Designing a Minibinder Against a Bacterial Cold Shock Domain

Our target was a cold shock domain-containing protein from bacteria, a member of a family well known for binding single-stranded nucleic acids. This is the target sequence: MRLKGKVKWFDSKKGYGFITREDGQGDVFVHWSEVKSEGFKTLVQGEEVEFSLKEDPKGVKAVEVERLAPPASPRPRQQQRPQARSGRGAPRGRR

The binder was a minibinder of 65 residues, and we began from this sequence: SEREVVREVLAMLIKRAPNLAMMKMYVIRNAPPGSRLAQRLINRYDREYDETMEMIKELMRYLAQ

This is the structural model for those sequences.
């Protein structure tokens, strides 16, 4: 079953983050190794994605993650710049 | 062969890395504020994650040659 959501935050240095589910059932963990991409395996905050859920003894995670929206225009830069050392989404997802 | 062994180890490390990150995040989200034990667990999982990722990068470089 494929679900949709938006990337809440993704730390490009660590290679993981969280997706906010569109169905309102909270956030789900995502790791770069689960991103279906021929090139750069990273995600950007606010990006729309499609994914499946996998239950694991340590929690539920997103697998087979696909980007749904291509970049609006060619950009030499992508991904947000580093801000806090605690990762990208943690400061922005604060409470 | 050496390359085949490396591919198998790499696959195991790629599976291990997200589990360490999830354990770290679980402790962050569920432990009482100010817990010294929780902070030690968070630091340990984060360190083990970074070490695992360094090995993944090393093995990927080997296989790319």

In the starting model, two binder helices lay across a target surface rich in aromatic and lysine side chains. From helix 1, M25 packed on the target's W9, Y16 and F18, A21 on Y16 and F29, M22 on F29, K58, G59 and K61, M23 on K58, and P18 on H31. K24 hydrogen-bonded to Y16. From helix 2, D46 and D50 formed salt bridges with K14, and M53 packed on W32. Y49 packed on K14, Y16 and H31, and hydrogen-bonded to H31 and to the backbone of K14.

Nothing here was measured: a structure prediction model supplied the poses, and each effect came from comparing its scores for the interfaces. Each step changed the best design so far.

Step 1 combined P18V, in helix 1, with D46E, in helix 2. Modeling suggested that, upon P18V and D46E, the binder lost a great deal of affinity for the target. P18 had packed on H31 and D46 had paired with K14. The variant had no placement the model trusted, so its contacts could not explain the loss, especially as glutamate keeps aspartate's charge. The starting design stayed the best.

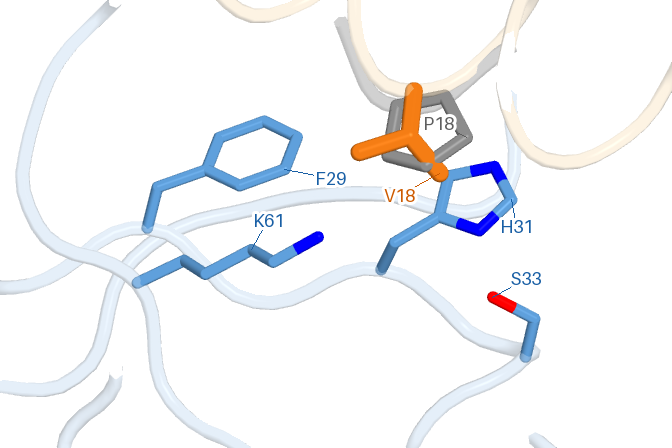
P18V laid onto the earlier design's pose, near target residues F29, H31, S33 and K61, with the old side chain gray, the new one orange and the target blue. In every panel, a dashed line is a polar contact in that particular model; the discussion ignores those that don't recur across predictions.

Step 2 brought M22L in helix 1 and Y49F in helix 2. Predicted status of M22L with Y49F: affinity greatly diminished versus the best design so far. M22 had covered F29, K58, G59 and K61, while Y49 had bonded to H31 and the K14 backbone. Phenylalanine lacks tyrosine's hydroxyl, which may have mattered, but the model offered no reliable pose to confirm it. The starting design remained in place.

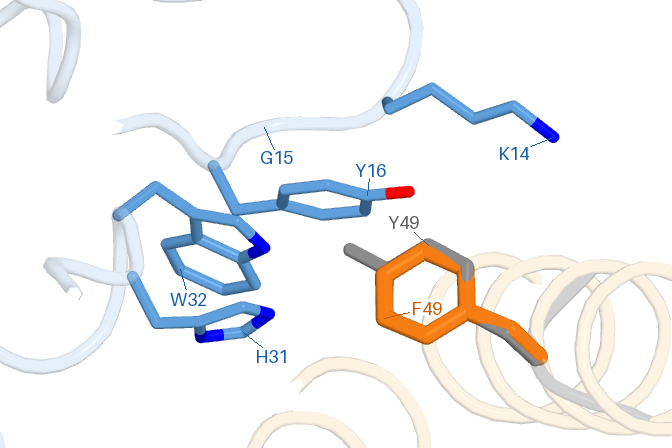
Y49F laid onto the earlier design's pose, near target residues K14, G15, Y16, H31 and W32.

Step 3 paired D46E with Y49L, both in helix 2. With D46E and Y49L, the binder was predicted to hold the target far less firmly. Both original residues had engaged K14, and Y49 had also reached Y16 and H31. Leucine is nonpolar and cannot hydrogen-bond through its side chain, a likely handicap here, though again the pose was too uncertain to read. Neither mutation was kept.

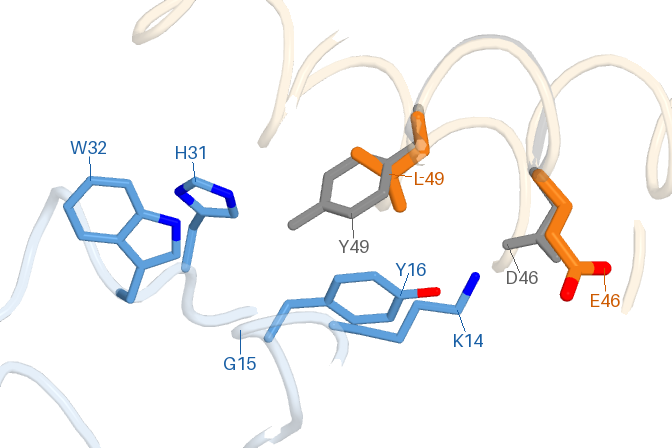
Y49L and D46E laid onto the earlier design's pose, near target residues K14, G15, Y16, H31 and W32.

Step 4 made P18S and M25E, both in helix 1. Next to the best design so far, the P18S and M25E variant was predicted to bind the target far worse. P18 had met H31, and M25 had sat against W9, Y16 and F18. Putting a negative charge among those aromatic rings probably hurt, although no dependable pose emerged to show it. The starting design carried on.

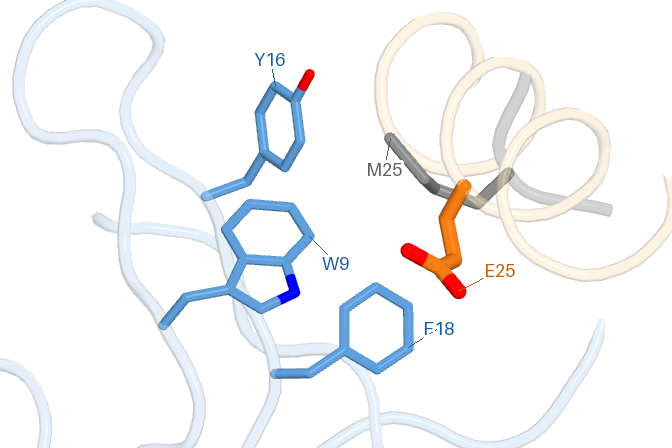
M25E near target residues W9, Y16 and F18.

Step 5 tried A21G and M23F on helix 1. Modeling suggested that, upon A21G and M23F, the binder lost much of its affinity for the target. A21 had packed on Y16 and F29, and glycine left only a faint touch on either. F23 still packed on K58, as M23 had. The missing methyl group at 21 is a plausible cause, since glycine also makes helices more flexible, but the two mutations were not separated. Both were dropped.

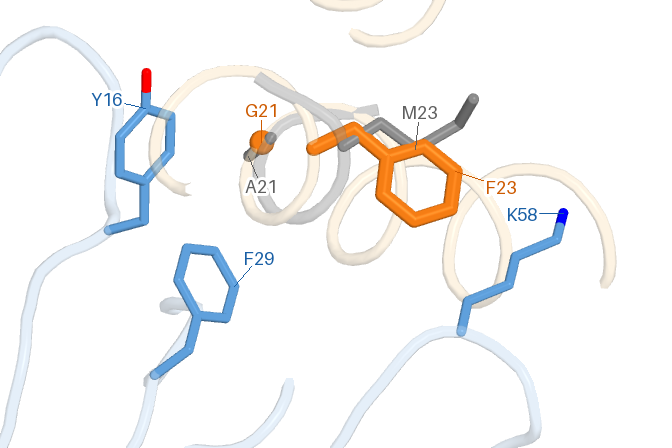
A21G and M23F near target residues Y16, F29 and K58.

Step 6 joined P18T to M25E. Predicted status of P18T with M25E: affinity far below that of the best design so far. The contacts at stake were P18 on H31 and M25 on W9, Y16 and F18. As before, a charged side chain seems poorly suited to the aromatic patch, but without a trustworthy pose this remains an inference. The starting design was still the one to beat.

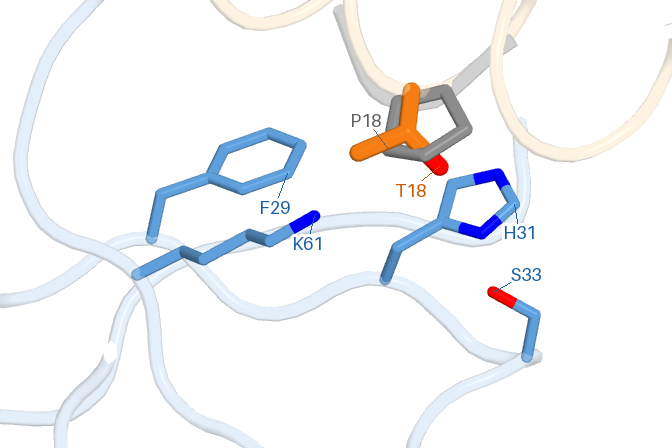
P18T laid onto the earlier design's pose, near target residues F29, H31, S33 and K61.

Step 7 used R29K, toward the far end of helix 1, and Y49H. With R29K and Y49H, the binder was predicted to hold the target less firmly, a plain loss. R29 had only brushed D27, and K29 made no lasting contact. H49 kept Y16 and the hydrogen bond to H31 but gave up K14 entirely. M25 also traded W9 for F29. The lost K14 contacts may explain the drop. Neither mutation was carried forward.

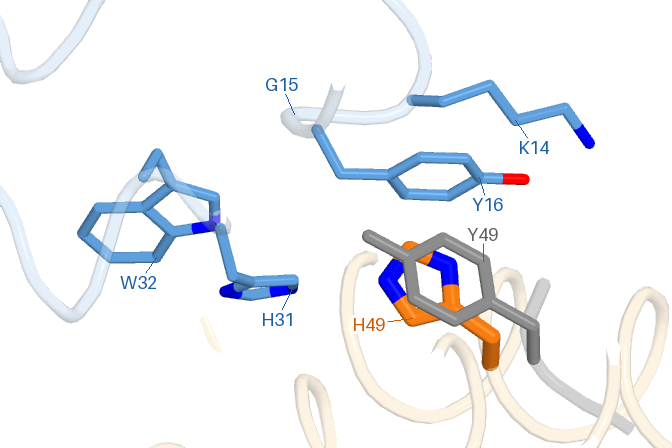
Y49H near target residues K14, G15, Y16, H31 and W32.

Step 8 placed phenylalanine at two positions, M22F and D46F. Next to the best design so far, the M22F and D46F variant was predicted to bind the target far worse. M22 had packed on F29, K58, G59 and K61, and D46 had paired with K14. D46F removes the negative charge facing that lysine, a likely cost, but the model gave no firm pose for either residue. The starting design stood.

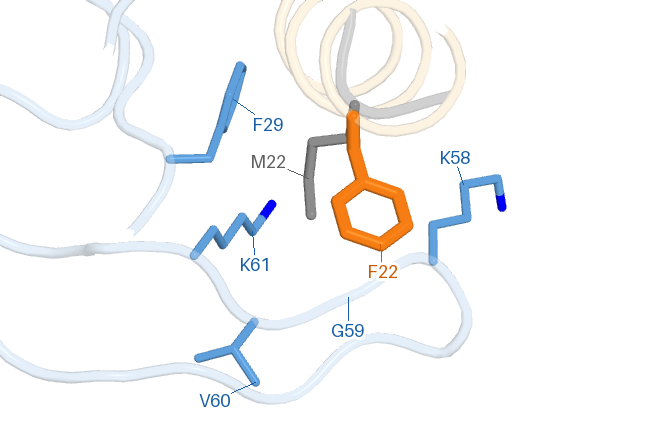
M22F laid onto the earlier design's pose, near target residues F29, K58, G59, V60 and K61.

Step 9 made A21I and M25F, neighbors along the same face of helix 1. Modeling suggested that, upon A21I and M25F, the binder gained affinity for the target. I21 kept its contacts with Y16 and F29. F25 packed on Y16, F18 and F29, giving up M25's contact with W9, and D46 lost its salt bridge with K14. An aromatic ring among aromatic rings is a reasonable explanation, though the pair was tested together. Both mutations were carried forward.

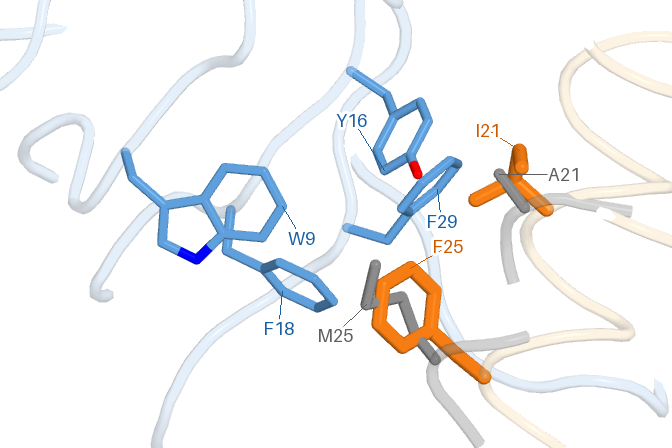
M25F and A21I near target residues W9, Y16, F18 and F29.

Step 10 added P18V and D50L to this new best design. Predicted status of P18V with D50L: affinity greatly diminished versus the best design so far. P18 had rested on H31, and D50 had formed a salt bridge with K14. Leucine cannot replace that charge pairing, which may have contributed, but the lack of a confident pose left the cause open. The design from step 9 remained the best.

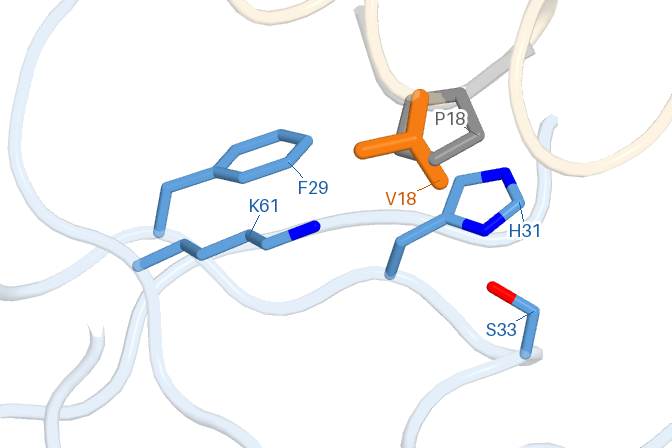
P18V laid onto the earlier design's pose, near target residues F29, H31, S33 and K61.

Step 11 changed R29E in helix 1 and M60L near the end of helix 2. With R29E and M60L, the binder was predicted to hold the target far less firmly. In this background R29 had hydrogen-bonded to the backbone of K58, and E29 made no steady contact. M60 had only grazed W32, and L60 lost even that. The missing hydrogen bond is the likelier culprit, given how little M60 touched. Both mutations were set aside.

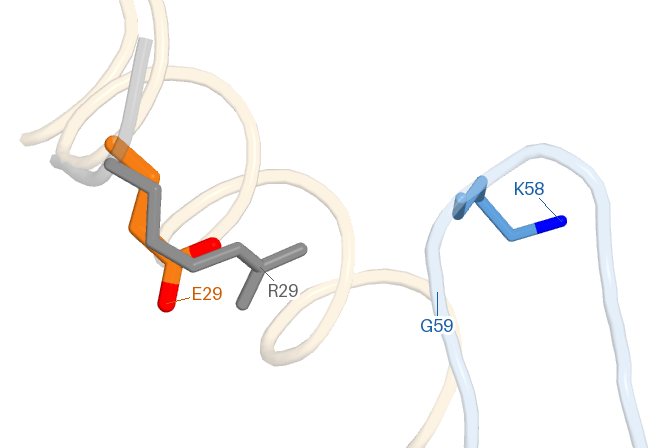
R29E near target residues K58 and G59.

Step 12 brought I21A, restoring the original alanine, with Y45F and M60Q in helix 2. Next to the best design so far, the I21A, Y45F and M60Q variant was predicted to bind the target better. A21 packed on Y16 and F29 just as I21 had. Position 45 had no steady target contact before or after, and Q60 still only skimmed W32. Elsewhere, F25 gained W9 and D46 recovered its salt bridge with K14, while R29 lost its bond to K58. Those regained contacts may account for the improvement, but not for which mutation brought it. All three were kept.

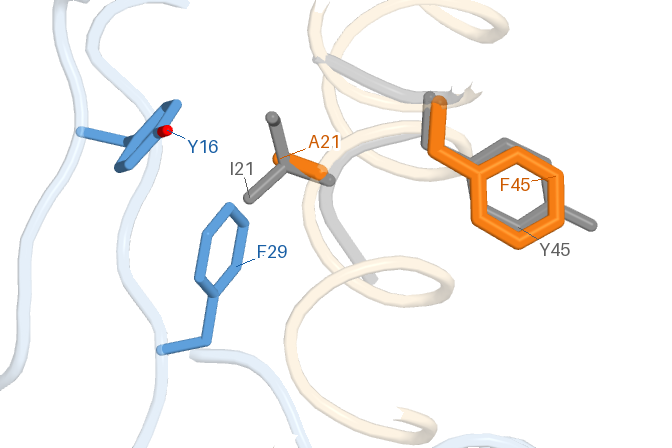
I21A and Y45F near target residues Y16 and F29.

Step 13 tested P18T and F25E. Modeling suggested that, upon P18T and F25E, the binder lost much of its affinity for the target. T18 kept F29 but lost H31. E25 still lay against W9, Y16 and F18, though no longer F29, and R29 now sat near K8, a like charge. A carboxylate beside aromatic rings is a poor match, so contact alone was probably not enough. The design from step 12 stayed the best.

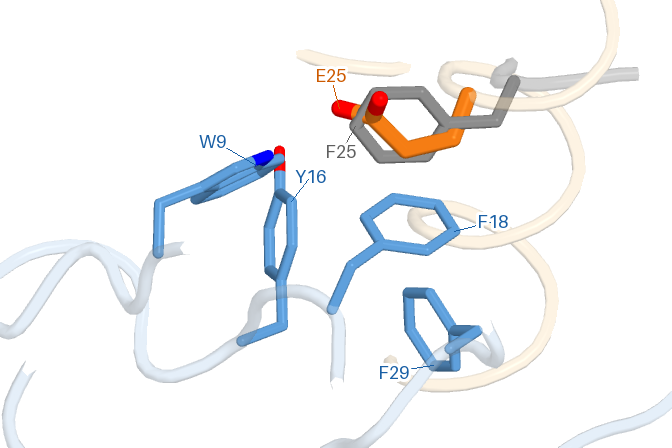
F25E near target residues W9, Y16, F18 and F29.

Step 14 introduced A17I and A21R. Predicted status of A17I with A21R: affinity far lower than in the best design so far. A17 had lightly touched H31, and A21 had packed on Y16 and F29. Position 21 had accommodated isoleucine earlier, so bulk alone is a weak explanation; arginine's charge may be the problem. No reliable pose was available to settle it. Neither mutation was retained.

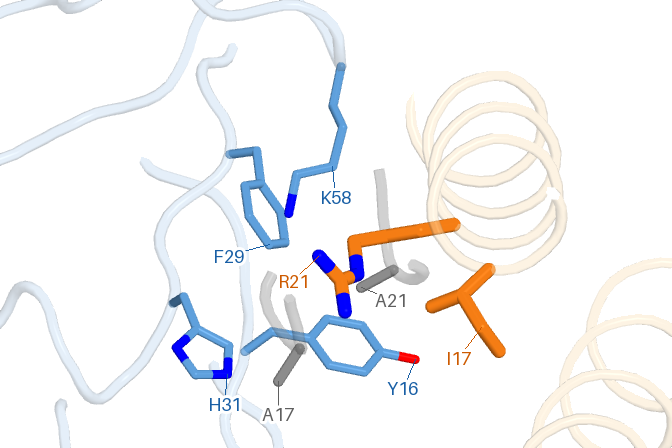
A21R and A17I near target residues Y16, F29, H31 and K58.

Step 15 combined N19E in helix 1 with Y49M and I56G in helix 2. With N19E, Y49M and I56G, the binder was predicted to hold the target far less firmly. N19 had packed on and hydrogen-bonded to K58, Y49 had bonded to H31 and the K14 backbone, and I56 had lightly touched W32. Methionine cannot reproduce tyrosine's hydroxyl bonding, one possible reason among three mutations, and the pose was too unsure to say more. The best design did not change.

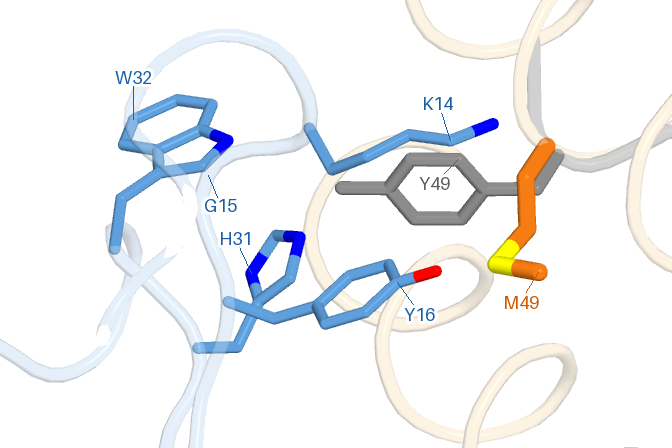
Y49M laid onto the earlier design's pose, near target residues K14, G15, Y16, H31 and W32.

Step 16 altered two adjacent residues of helix 1, A17S and P18I. Next to the best design so far, the A17S and P18I variant was predicted to bind the target better. S17 formed a hydrogen bond to H31, where A17 had barely reached it. I18 stayed packed on H31 but left F29. I14 now packed on W32, while Y49 kept its hydrogen bond to H31 but no longer packed there. The new polar contact from serine may have helped, alongside isoleucine's greasy one. Both mutations were carried forward.

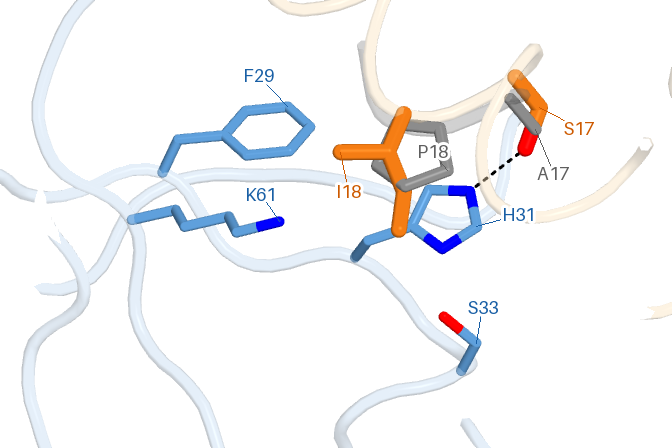
P18I and A17S near target residues F29, H31, S33 and K61.

Step 17 made I18D and F25W in helix 1 and D46L in helix 2. Modeling suggested that, upon I18D, F25W and D46L, the binder lost affinity for the target, plainly but not drastically. D18 still packed on H31 and gained a salt bridge with K61, but sat near the like-charged E34. W25 exchanged Y16 for R95, and L46 offered only weak contacts in place of the salt bridge with K14. That lost charge pairing may have weighed most, though the mutations were not separated. The design from step 16 held its place.

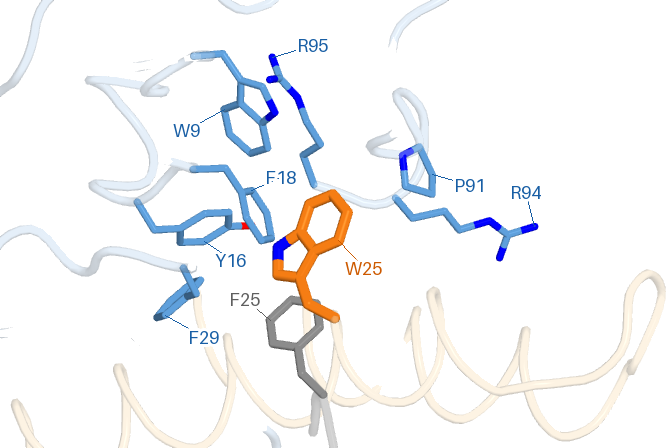
F25W near target residues W9, Y16, F18, F29, P91, R94 and R95.

Step 18 tried N19Q, F25L and Y49Q. Predicted status of N19Q, F25L and Y49Q together: affinity greatly diminished versus the best design so far. Q19 lost K58, L25 kept only F18 and F29, and Q49 kept only its packing on K14. M22 and M23 also lost contacts, and a new salt bridge from D50 to K13 did not make up for it. Losing aromatic rings at both 25 and 49 probably hurt. None of the three was kept.

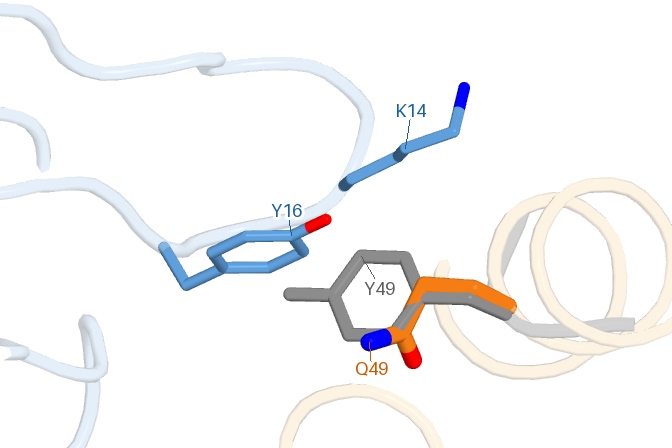
Y49Q near target residues K14 and Y16, with the old binder laid onto the new pose.

Step 19 combined S17A, F25E and Y49L. With S17A, F25E and Y49L, the binder was predicted to hold the target far less firmly. S17 had bonded to H31, F25 had packed on W9, Y16, F18 and F29, and Y49 had bonded to H31 and the K14 backbone. All three replacements give up chemistry suited to those partners, but no trusted pose showed how much each mattered. The design from step 16 therefore finished as the overall best.

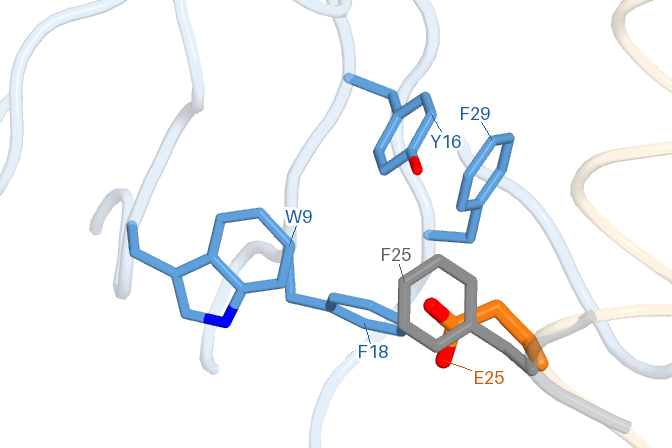
F25E laid onto the earlier design's pose, near target residues W9, Y16, F18 and F29.

That design carried A17S, P18I, M25F, Y45F and M60Q relative to the start, and was predicted to bind far better than it. This is its sequence: SEREVVREVLAMLIKRSINLAMMKFYVIRNAPPGSRLAQRLINRFDREYDETMEMIKELQRYLAQ

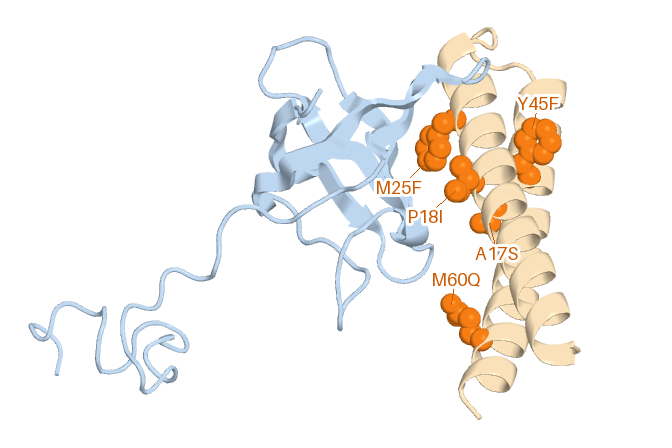
The whole final complex, with the target pale blue, the binder pale orange and the side chains that differ from the start shown as orange spheres.

So what does this target want from a binder? The predictions favor an aromatic side chain at position 25, set among W9, Y16, F18 and F29. Phenylalanine served best; glutamate fared badly every time, and leucine and tryptophan also lost ground, always alongside other mutations. At 49 they favor tyrosine, which both packs and hydrogen-bonds around K14, Y16 and H31. Every replacement there did worse, though never alone.

Near H31, serine at 17 and isoleucine at 18 worked as a pair. Position 21 suits a small nonpolar residue: alanine fits, isoleucine was tolerated, and glycine and arginine appeared in poor variants. Methionine at 22, asparagine at 19 and arginine at 29 are best left alone, on the evidence so far. Aspartates at 46 and 50 suit K14, and even glutamate at 46 came with large losses, for reasons the contacts do not reveal.

Above all, the predictions advise against putting a negative charge in the aromatic patch or giving up the polar contacts around K14. Most of these mutations traveled in company, so single changes would be the natural way to test each lesson.